How does a binder grip a surface that offers mostly hydrophobic side chains, with only scattered polar groups to fix its position? That is the problem at this site on a Clostridium FeoA domain protein, where helices lie beside a stretch of strand.

The target's sequence is MFANLSMNKLRKSKNMSESKNRLPVHKFGVNLTEIEVGKSAKVRELQGNTILIKMLKSMGIIPDTIIIKKSAILAEGPIVIEKGPMQFAVGYEMARNIIVDPI

The starting nanobody is QVQLQESGGGLVQAGGSLRLSCATSTHIGSLAIAAWFRQAPGKEREFVAVLLVSNSFTDYANSVKNRFTISRDNAKNTVYLQMNSLKPEDTAVYYCAANNPYGDPVYSSTWDNWGQGTQVTVSS

Co-folded model of the target and the binder:
Amino acid sequence: MFANLSMNKLRKSKNMSESKNRLPVHKFGVNLTEIEVGKSAKVRELQGNTILIKMLKSMGIIPDTIIIKKSAILAEGPIVIEKGPMQFAVGYEMARNIIVDPI
Amino acid sequence: QVQLQESGGGLVQAGGSLRLSCATSTHIGSLAIAAWFRQAPGKEREFVAVLLVSNSFTDYANSVKNRFTISRDNAKNTVYLQMNSLKPEDTAVYYCAANNPYGDPVYSSTWDNWGQGTQVTVSS
């Protein structure tokens, strides 16, 4: 049941760590799908399988890089990002694996 | 739409080599990404190798690393898979795929453009 799993995670998050005493032990910023179009962000971490990570790095998407979210197609379509003078399209699922710090 | 046609499959003994070709209907430089997959009887299509055209990045499934090499020839609009040290476990229909920069290359469901496949059979 979805409710049972969600309640356990919410209870742990609400009651114990996030609001009072701890940095988020269960969070690493937000992912690229979660920032607004037009915003800049710094790449914190790449998640996903090894091949995906190596491919993203080969495109210059690595930790500490500044990127701008230029456009996003609704219904979980591709997301265009800008890094320096270059623009790249990444799929929505790939974008969920790019953890960023909004600027 | 990019049209893809594989060739170069056949029967080879274990330890042997084959070179597969994937002819494309367009300039190879206009592709974003190319890949090889394979499918053994009764199994799902599985990732073999990927080539990102813009920077020549390549990577491979662990089962074929150091034995297979993906490459391209821009003048011939062809992507290749050089397969060395072949094993009976490499027996499959090999498919090439092109142009899927938006998805995770490892998953066959992220690719819309496929060739018809070429059979590779590795005997003991």
């Amino acid at each position: 049941m979805f409710a049972n799993l969600s309640m356990n995670k919410l209870r742990k998050s609400k009651n114990m760590s996030e609001s009072k005493n701890r940095l988020p032990v269960h969070k690493f910023g937000v992912n690229l799908t979660e920032i607004e179009v037009g915003k800049s962000a710094k790449v914190r971490e790449l998640q996903g399988n090894t091949i995906l990570i190596k491919m993203l790095k080969s495109m210059g998407i690595i930790p500490d890089t500044i990127i701008i979210k230029k456009s996003a197609i609704l219904a979980e379509g591709p997301i265009v990002i800008e890094k320096g003078p270059m623009q790249f399209a990444v799929g929505y699922e790939m974008a969920r694996n790019i953890i960023v710090d909004p600027i | 739409q990019v049209q893809l046609q594989e060739s170069g499959g056949g029967l080879v003994q274990a330890g042997g080599s084959l070179r597969l070709s994937c002819a494309t209907s367009t300039h190879i430089g206009s592709l974003a990404i190319a890949a090889w997959f394979r499918q053994a009887p009764g199994k799902e299509r599985e990732f073999v190798a990927v080539l990102l055209v813009s920077n020549s990045f390549t990577d491979y499934a662990n089962s074929v690393k150091n034995r297979f090499t993906i490459s391209r020839d821009n003048a011939k609009n062809t992507v290749y898979l050089q397969m060395n040290s072949l094993k009976p476990e490499d027996t499959a229909v090999y498919y090439c795929a092109a142009n899927n920069p938006y998805g995770d290359p490892v998953y066959s469901s992220t690719w819309d453009n496929w060739g018809q496949g070429t059979q590779v059979t590795v005997s003991s």

Numbering runs sequentially along each chain, without an antibody scheme. All structures and binding changes here are computed, not measured. Each trial alters the working design, the best so far, and is compared with it.

## Trial 1: D104Q

Binder D104, in CDR3, hydrogen-bonds to target N49 and rests against target L52. Is D104Q likely to gain or lose affinity?

It is predicted to lose a great deal, and no reliable complex emerges. Glutamine can still hydrogen-bond, so aspartate's shorter reach or its charge may be what matters.

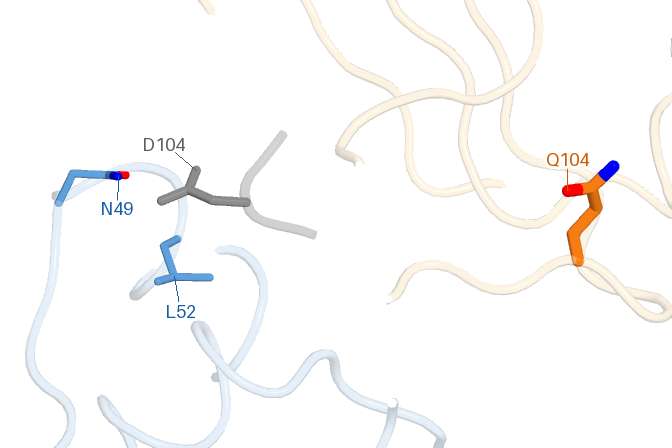
D104Q overlaid on the earlier pose near target N49 and L52, with the old side chain gray, the new orange and target residues blue. Dashes in these pictures mark polar contacts in a single prediction; the discussion ignores those that don't recur across predictions.

## Trial 2: F57A, P101Y, P105T

Binder F57, in CDR2, covers target K54, M55 and S58. In CDR3, P105 meets target M55, while P101 has no consistent partner. Do F57A, P101Y and P105T weaken binding?

Yes, severely, in the prediction, which finds no dependable arrangement. Stripping hydrophobic cover from M55 is a plausible cause, but the substitutions cannot be judged separately.

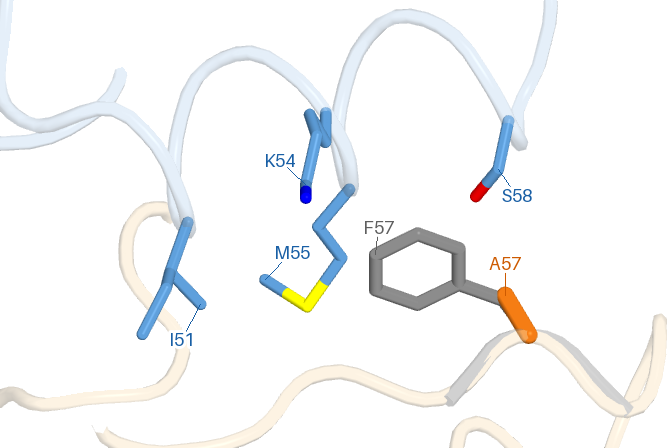
F57A overlaid on the earlier pose beside target K54, M55 and S58.

## Trial 3: I33K, F57Q, Y102L

Binder I33, in CDR1, also touches target M55, alongside F57. Binder Y102 lies against target P78, A89 and V90, and pairs its backbone with G91. Are I33K, F57Q and Y102L together affinity-enhancing, affinity-reducing or neutral?

They are predicted to be strongly affinity-reducing, leaving the docking uncertain. Polar groups probably suit the methionine poorly, though losing the tyrosine ring could also contribute.

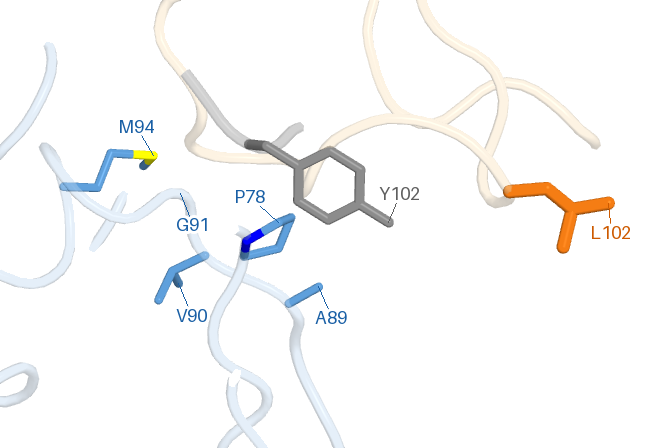
Y102L overlaid on the earlier pose near target P78, A89, V90 and G91.

## Trial 4: N55L, F57Y, Y102V

Binder N55, in CDR2, hydrogen-bonds to the side chain and backbone of target S58. Its neighbour F57 covers the same helix, and Y102 meets the strand. What do N55L, F57Y and Y102V do to complex formation?

It is predicted to be heavily disfavoured, with no trustworthy structure. Leucine's side chain cannot make asparagine's hydrogen bonds, one possible cost among several.

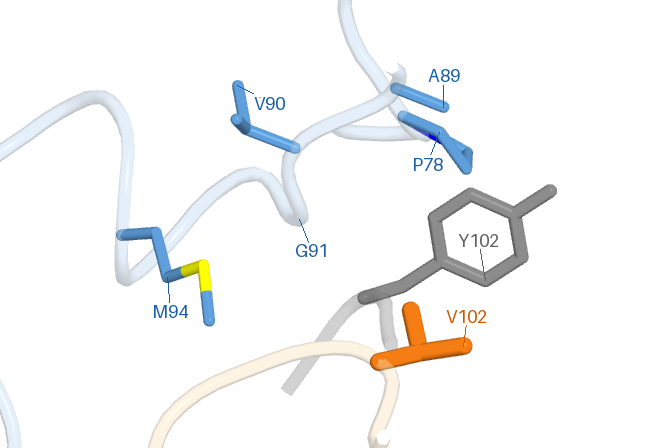
Y102V near target P78, A89, V90 and G91.

## Trial 5: Y102H, D104R, V106N

Binder V106 sits against target N49 and I51, close to D104's bond with N49 and along the loop from Y102's strand contacts. Is Y102H with D104R and V106N worth pursuing?

No, predicted binding is much worse, and the nanobody cannot be placed reliably. Reversing a charge while making the neighbours more polar may mismatch this largely hydrophobic surface.

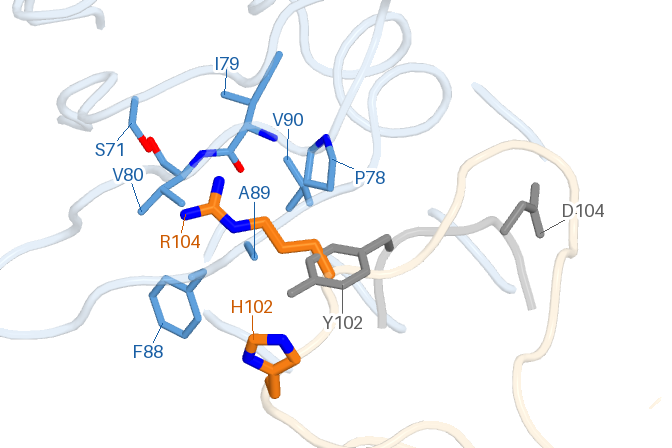
Y102H and D104R overlaid on the earlier pose near target P78, F88, A89 and V90.

## Trial 6: F57L, D59F, G103S

Binder D59 touches target I51 and forms a salt bridge with K54, which F57 also contacts. Binder G103 just brushes target M94. Should F57L, D59F and G103S gain or lose affinity?

A large loss is predicted, without a credible complex. Both the salt bridge and the ring at 57 are removed, and either could be responsible.

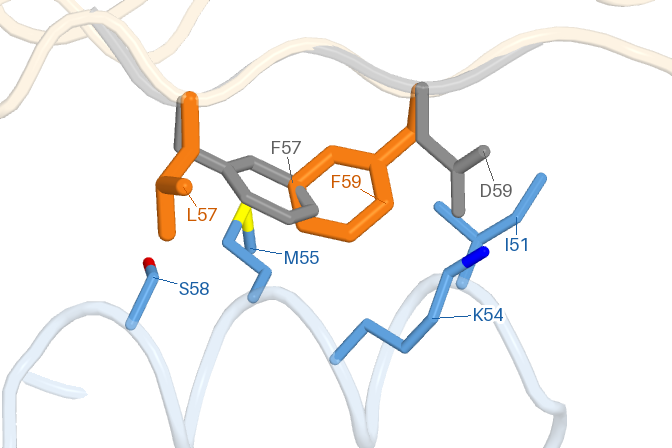
F57L and D59F overlaid on the earlier pose beside target I51, K54, M55 and S58.

## Trial 7: P101Y, S108A, T110N

Binder P101, S108 and T110 all lie in CDR3 without lasting target contacts. Do P101Y, S108A and T110N weaken binding?

No, they are predicted to strengthen it greatly, and all three enter the working design. Y101 settles against target P78, A89 and G91. Binder Y102 trades its packing against A89 for a backbone hydrogen bond to it and reaches target F88, while binder L52 gains target M55.

A108 and N110 remain unengaged, so the new ring is the likeliest contributor, although it is not tested alone. Trial 2 also contained P101Y, so a poor combination need not condemn every member.

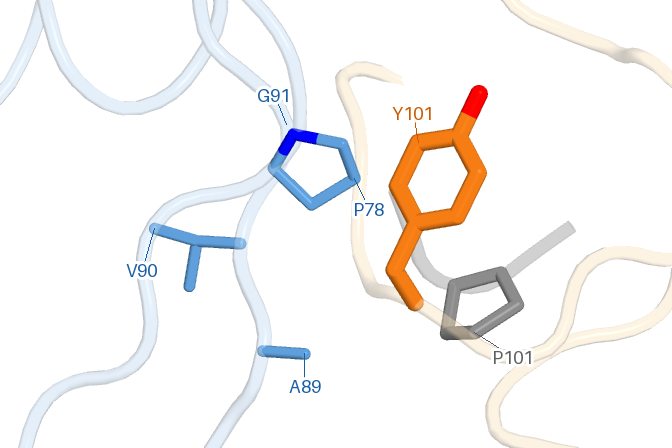
P101Y beside target P78, A89, V90 and G91.

## Trial 8: L52R, N100D, Y102R

Binder L52, in CDR2, contacts target M55 and M59, and N100 grazes target A89. Y102 now nestles among target M59, F88, V90 and M94, with backbone bonds to A89 and G91. How would you classify L52R, N100D and Y102R together?

They are sharply affinity-reducing in the prediction, and no binding mode is convincing. Burying arginines among hydrophobic side chains is probably costly.

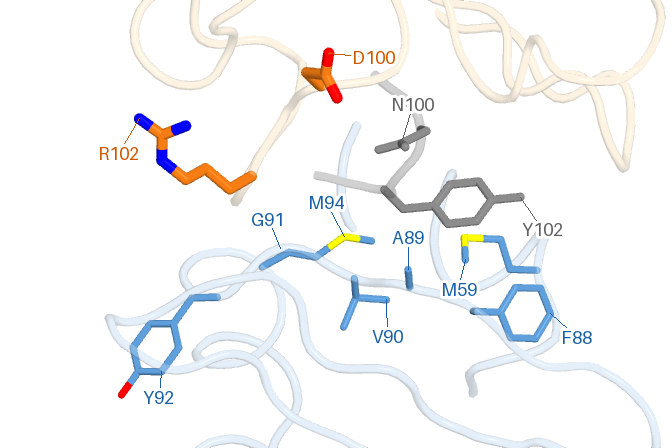
Y102R and N100D overlaid on the earlier pose near target M59, F88, A89, V90 and M94.

## Trial 9: Y102W

Binder Y102 occupies that hydrophobic pocket between helices and strand. What does Y102W alone do to complex formation?

It is predicted to be disfavoured. Tryptophan keeps the backbone bonds and reaches target L56 but loses V90, while binder N55 picks up target M59. The larger ring seems to fit less well, despite its added contact.

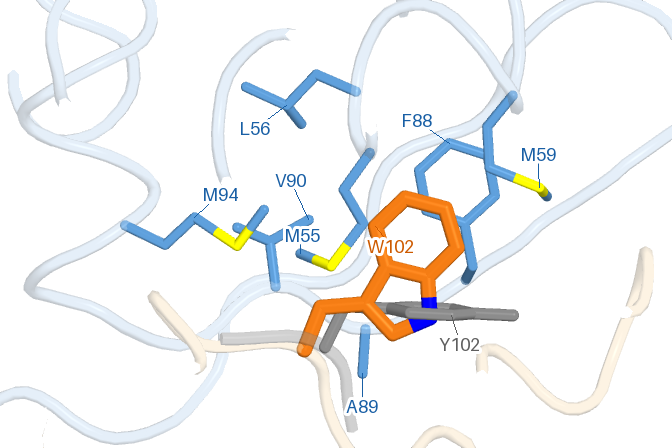
Y102W among target L56, M59, F88, V90 and M94.

## Trial 10: P105W

Binder P105 presses against target M55. Is P105W worth pursuing?

No, it is predicted to bind far more weakly, with no dependable docking. Tryptophan may be too bulky here, or the loop may need proline's rigidity.

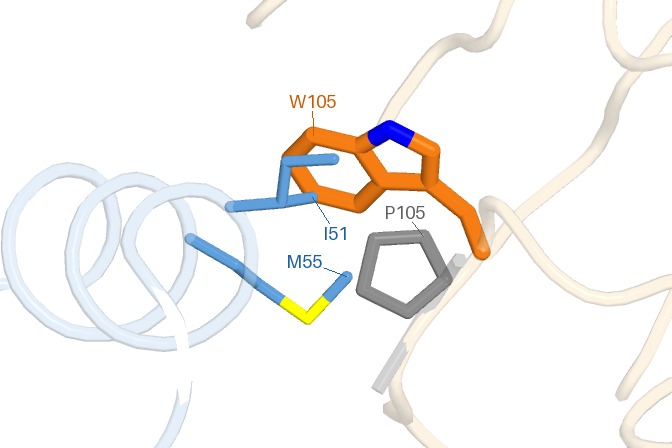
P105W near target I51 and M55.

## Trial 11: D59E

Binder D59 lies against target I51 and pairs its charge with K54. Is D59E likely to gain or lose affinity?

Neither: predicted affinity holds, and the working design keeps D59. Glutamate preserves both interactions, perhaps because the flexible lysine accommodates a longer partner.

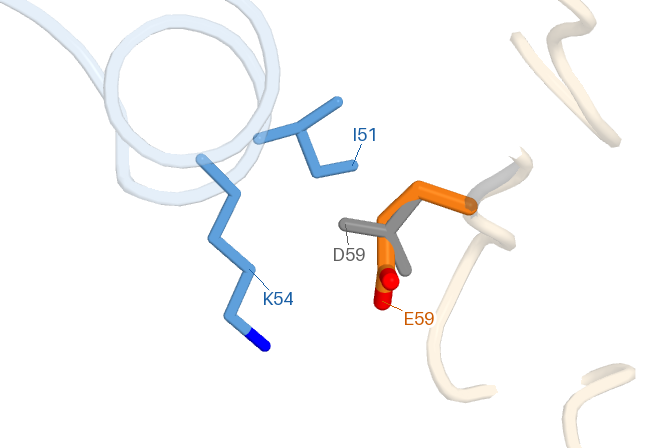
D59E beside target I51 and K54, with the old binder overlaid on the new pose.

## Trial 12: G103V

Binder G103 makes only glancing contact with target M55 and M94. Does G103V weaken binding?

No, predicted binding strengthens, and V103 joins the working design. Valine touches the same methionines just as lightly, so contacts do not explain the gain. It might restrain a loop that glycine leaves flexible.

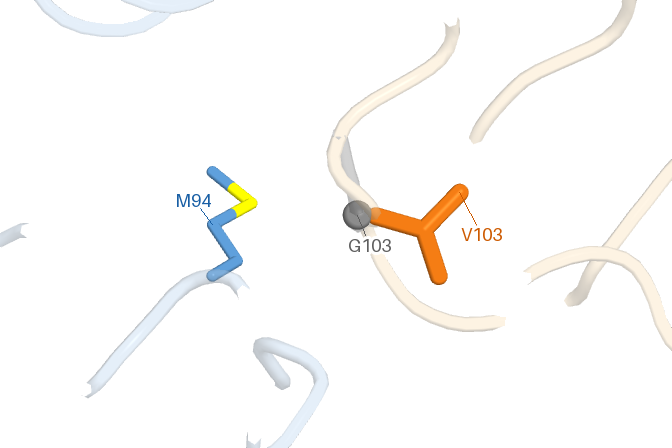
G103V near target M94.

## Trial 13: G29A, A32N, V103G

Binder G29 and A32, in CDR1, have no regular target partners, while V103 skims target M55 and M94. Are G29A, A32N and V103G together enhancing, reducing or neutral?

They reduce predicted affinity, with contacts essentially unchanged. Undoing the previous trial's valine could account for this, though the CDR1 substitutions may contribute.

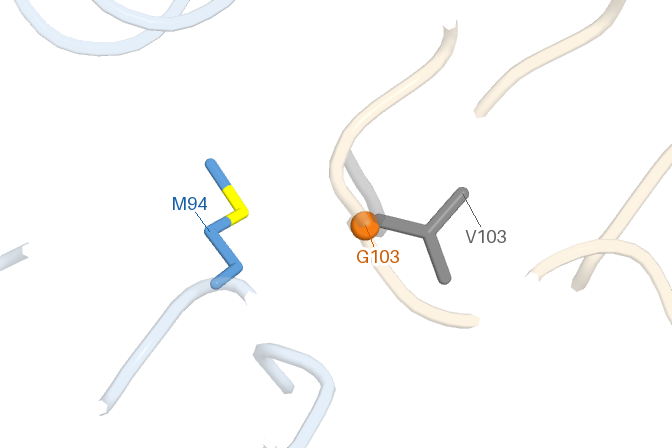
V103G near target M94.

## Trial 14: V106M

Binder V106 rests on target N49 and I51. What does V106M do to complex formation?

It is predicted to leave it about the same, so V106 stays. Methionine meets the same residues, suggesting room for a longer hydrophobic chain but little reward.

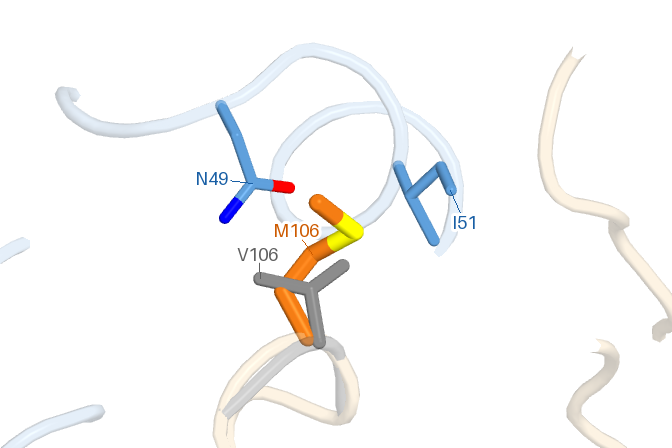
V106M beside target N49 and I51.

## Trial 15: F57M, D59Y, Y101L

Binder F57 covers target K54, M55 and S58, D59 bridges to K54, and Y101 meets P78, A89 and G91. Is F57M with D59Y and Y101L worth pursuing?

No, predicted binding is worse. M57 only grazes target S58, and binder I33 loses target M55. Y59 contacts target I51, K54 and M55 and hydrogen-bonds to S58 and the K54 backbone, but the salt bridge is gone. L101 keeps target P78 and A89, exchanging G91 for V90. Tyrosine at 59 seems to take over some of F57's role without offsetting the combined losses.

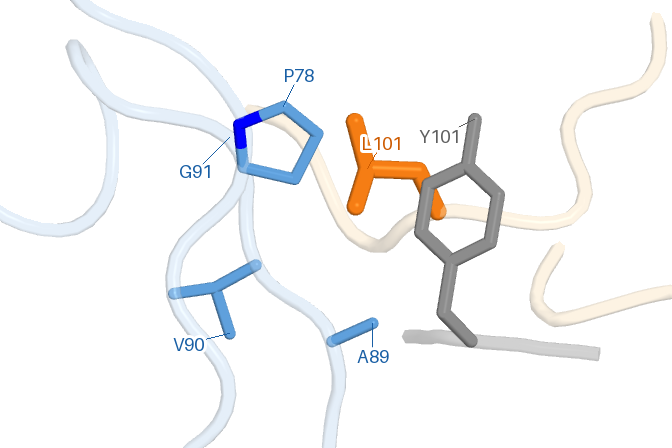
Y101L beside target P78, A89, V90 and G91.

## Trial 16: N55T, D104L, V106I

Binder N55 and D104 hydrogen-bond to target S58 and N49 respectively, and V106 touches N49 and I51. Should N55T, D104L and V106I gain or lose affinity?

A large loss is expected. T55 lies against target S58 and M59, and L104 against target L52, but their hydrogen bonds vanish. I106 only brushes its partners, binder P105 gains target I51, and binder I33 loses target M55. Hydrophobic contact probably cannot replace those polar anchors.

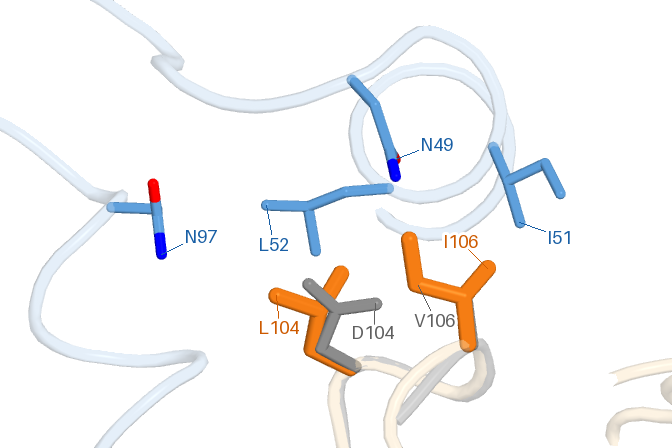
D104L and V106I near target N49, I51 and L52, with the old binder overlaid on the new pose.

## What this target wants

The best design comes from trial 12 and carries P101Y, G103V, S108A and T110N. Its modelled interface is confident, and its predicted binding far exceeds the starting nanobody's.

Its sequence is QVQLQESGGGLVQAGGSLRLSCATSTHIGSLAIAAWFRQAPGKEREFVAVLLVSNSFTDYANSVKNRFTISRDNAKNTVYLQMNSLKPEDTAVYYCAANNYYVDPVYASNWDNWGQGTQVTVSS

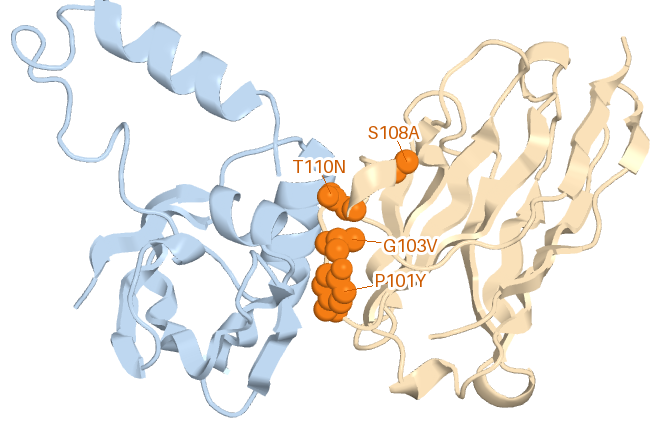
The final complex, with the target pale blue, the binder pale orange and side chains that differ from the start as orange spheres.

The predictions favour hydrophobic cover for target I51, M55 and M59, supplied by binder I33, F47, L52, F57, P105 and V106. Along the strand they favour tyrosines at binder 101 and 102, with the backbone of 102 bonded to target A89 and G91, followed by valine rather than glycine at 103.

They also favour keeping the polar anchors: binder D104 for target N49, binder N55 for target S58, and an acid at binder 59 for target K54. Glutamate at 59 and methionine at 106 appear tolerated.

The predictions argue against glutamine at 104 and tryptophan at 102 or 105, each tested alone. Less directly, since the evidence comes from combinations, they discourage putting charges against the methionines, removing the ring at 57, or trading hydrogen bonds for hydrophobic contact.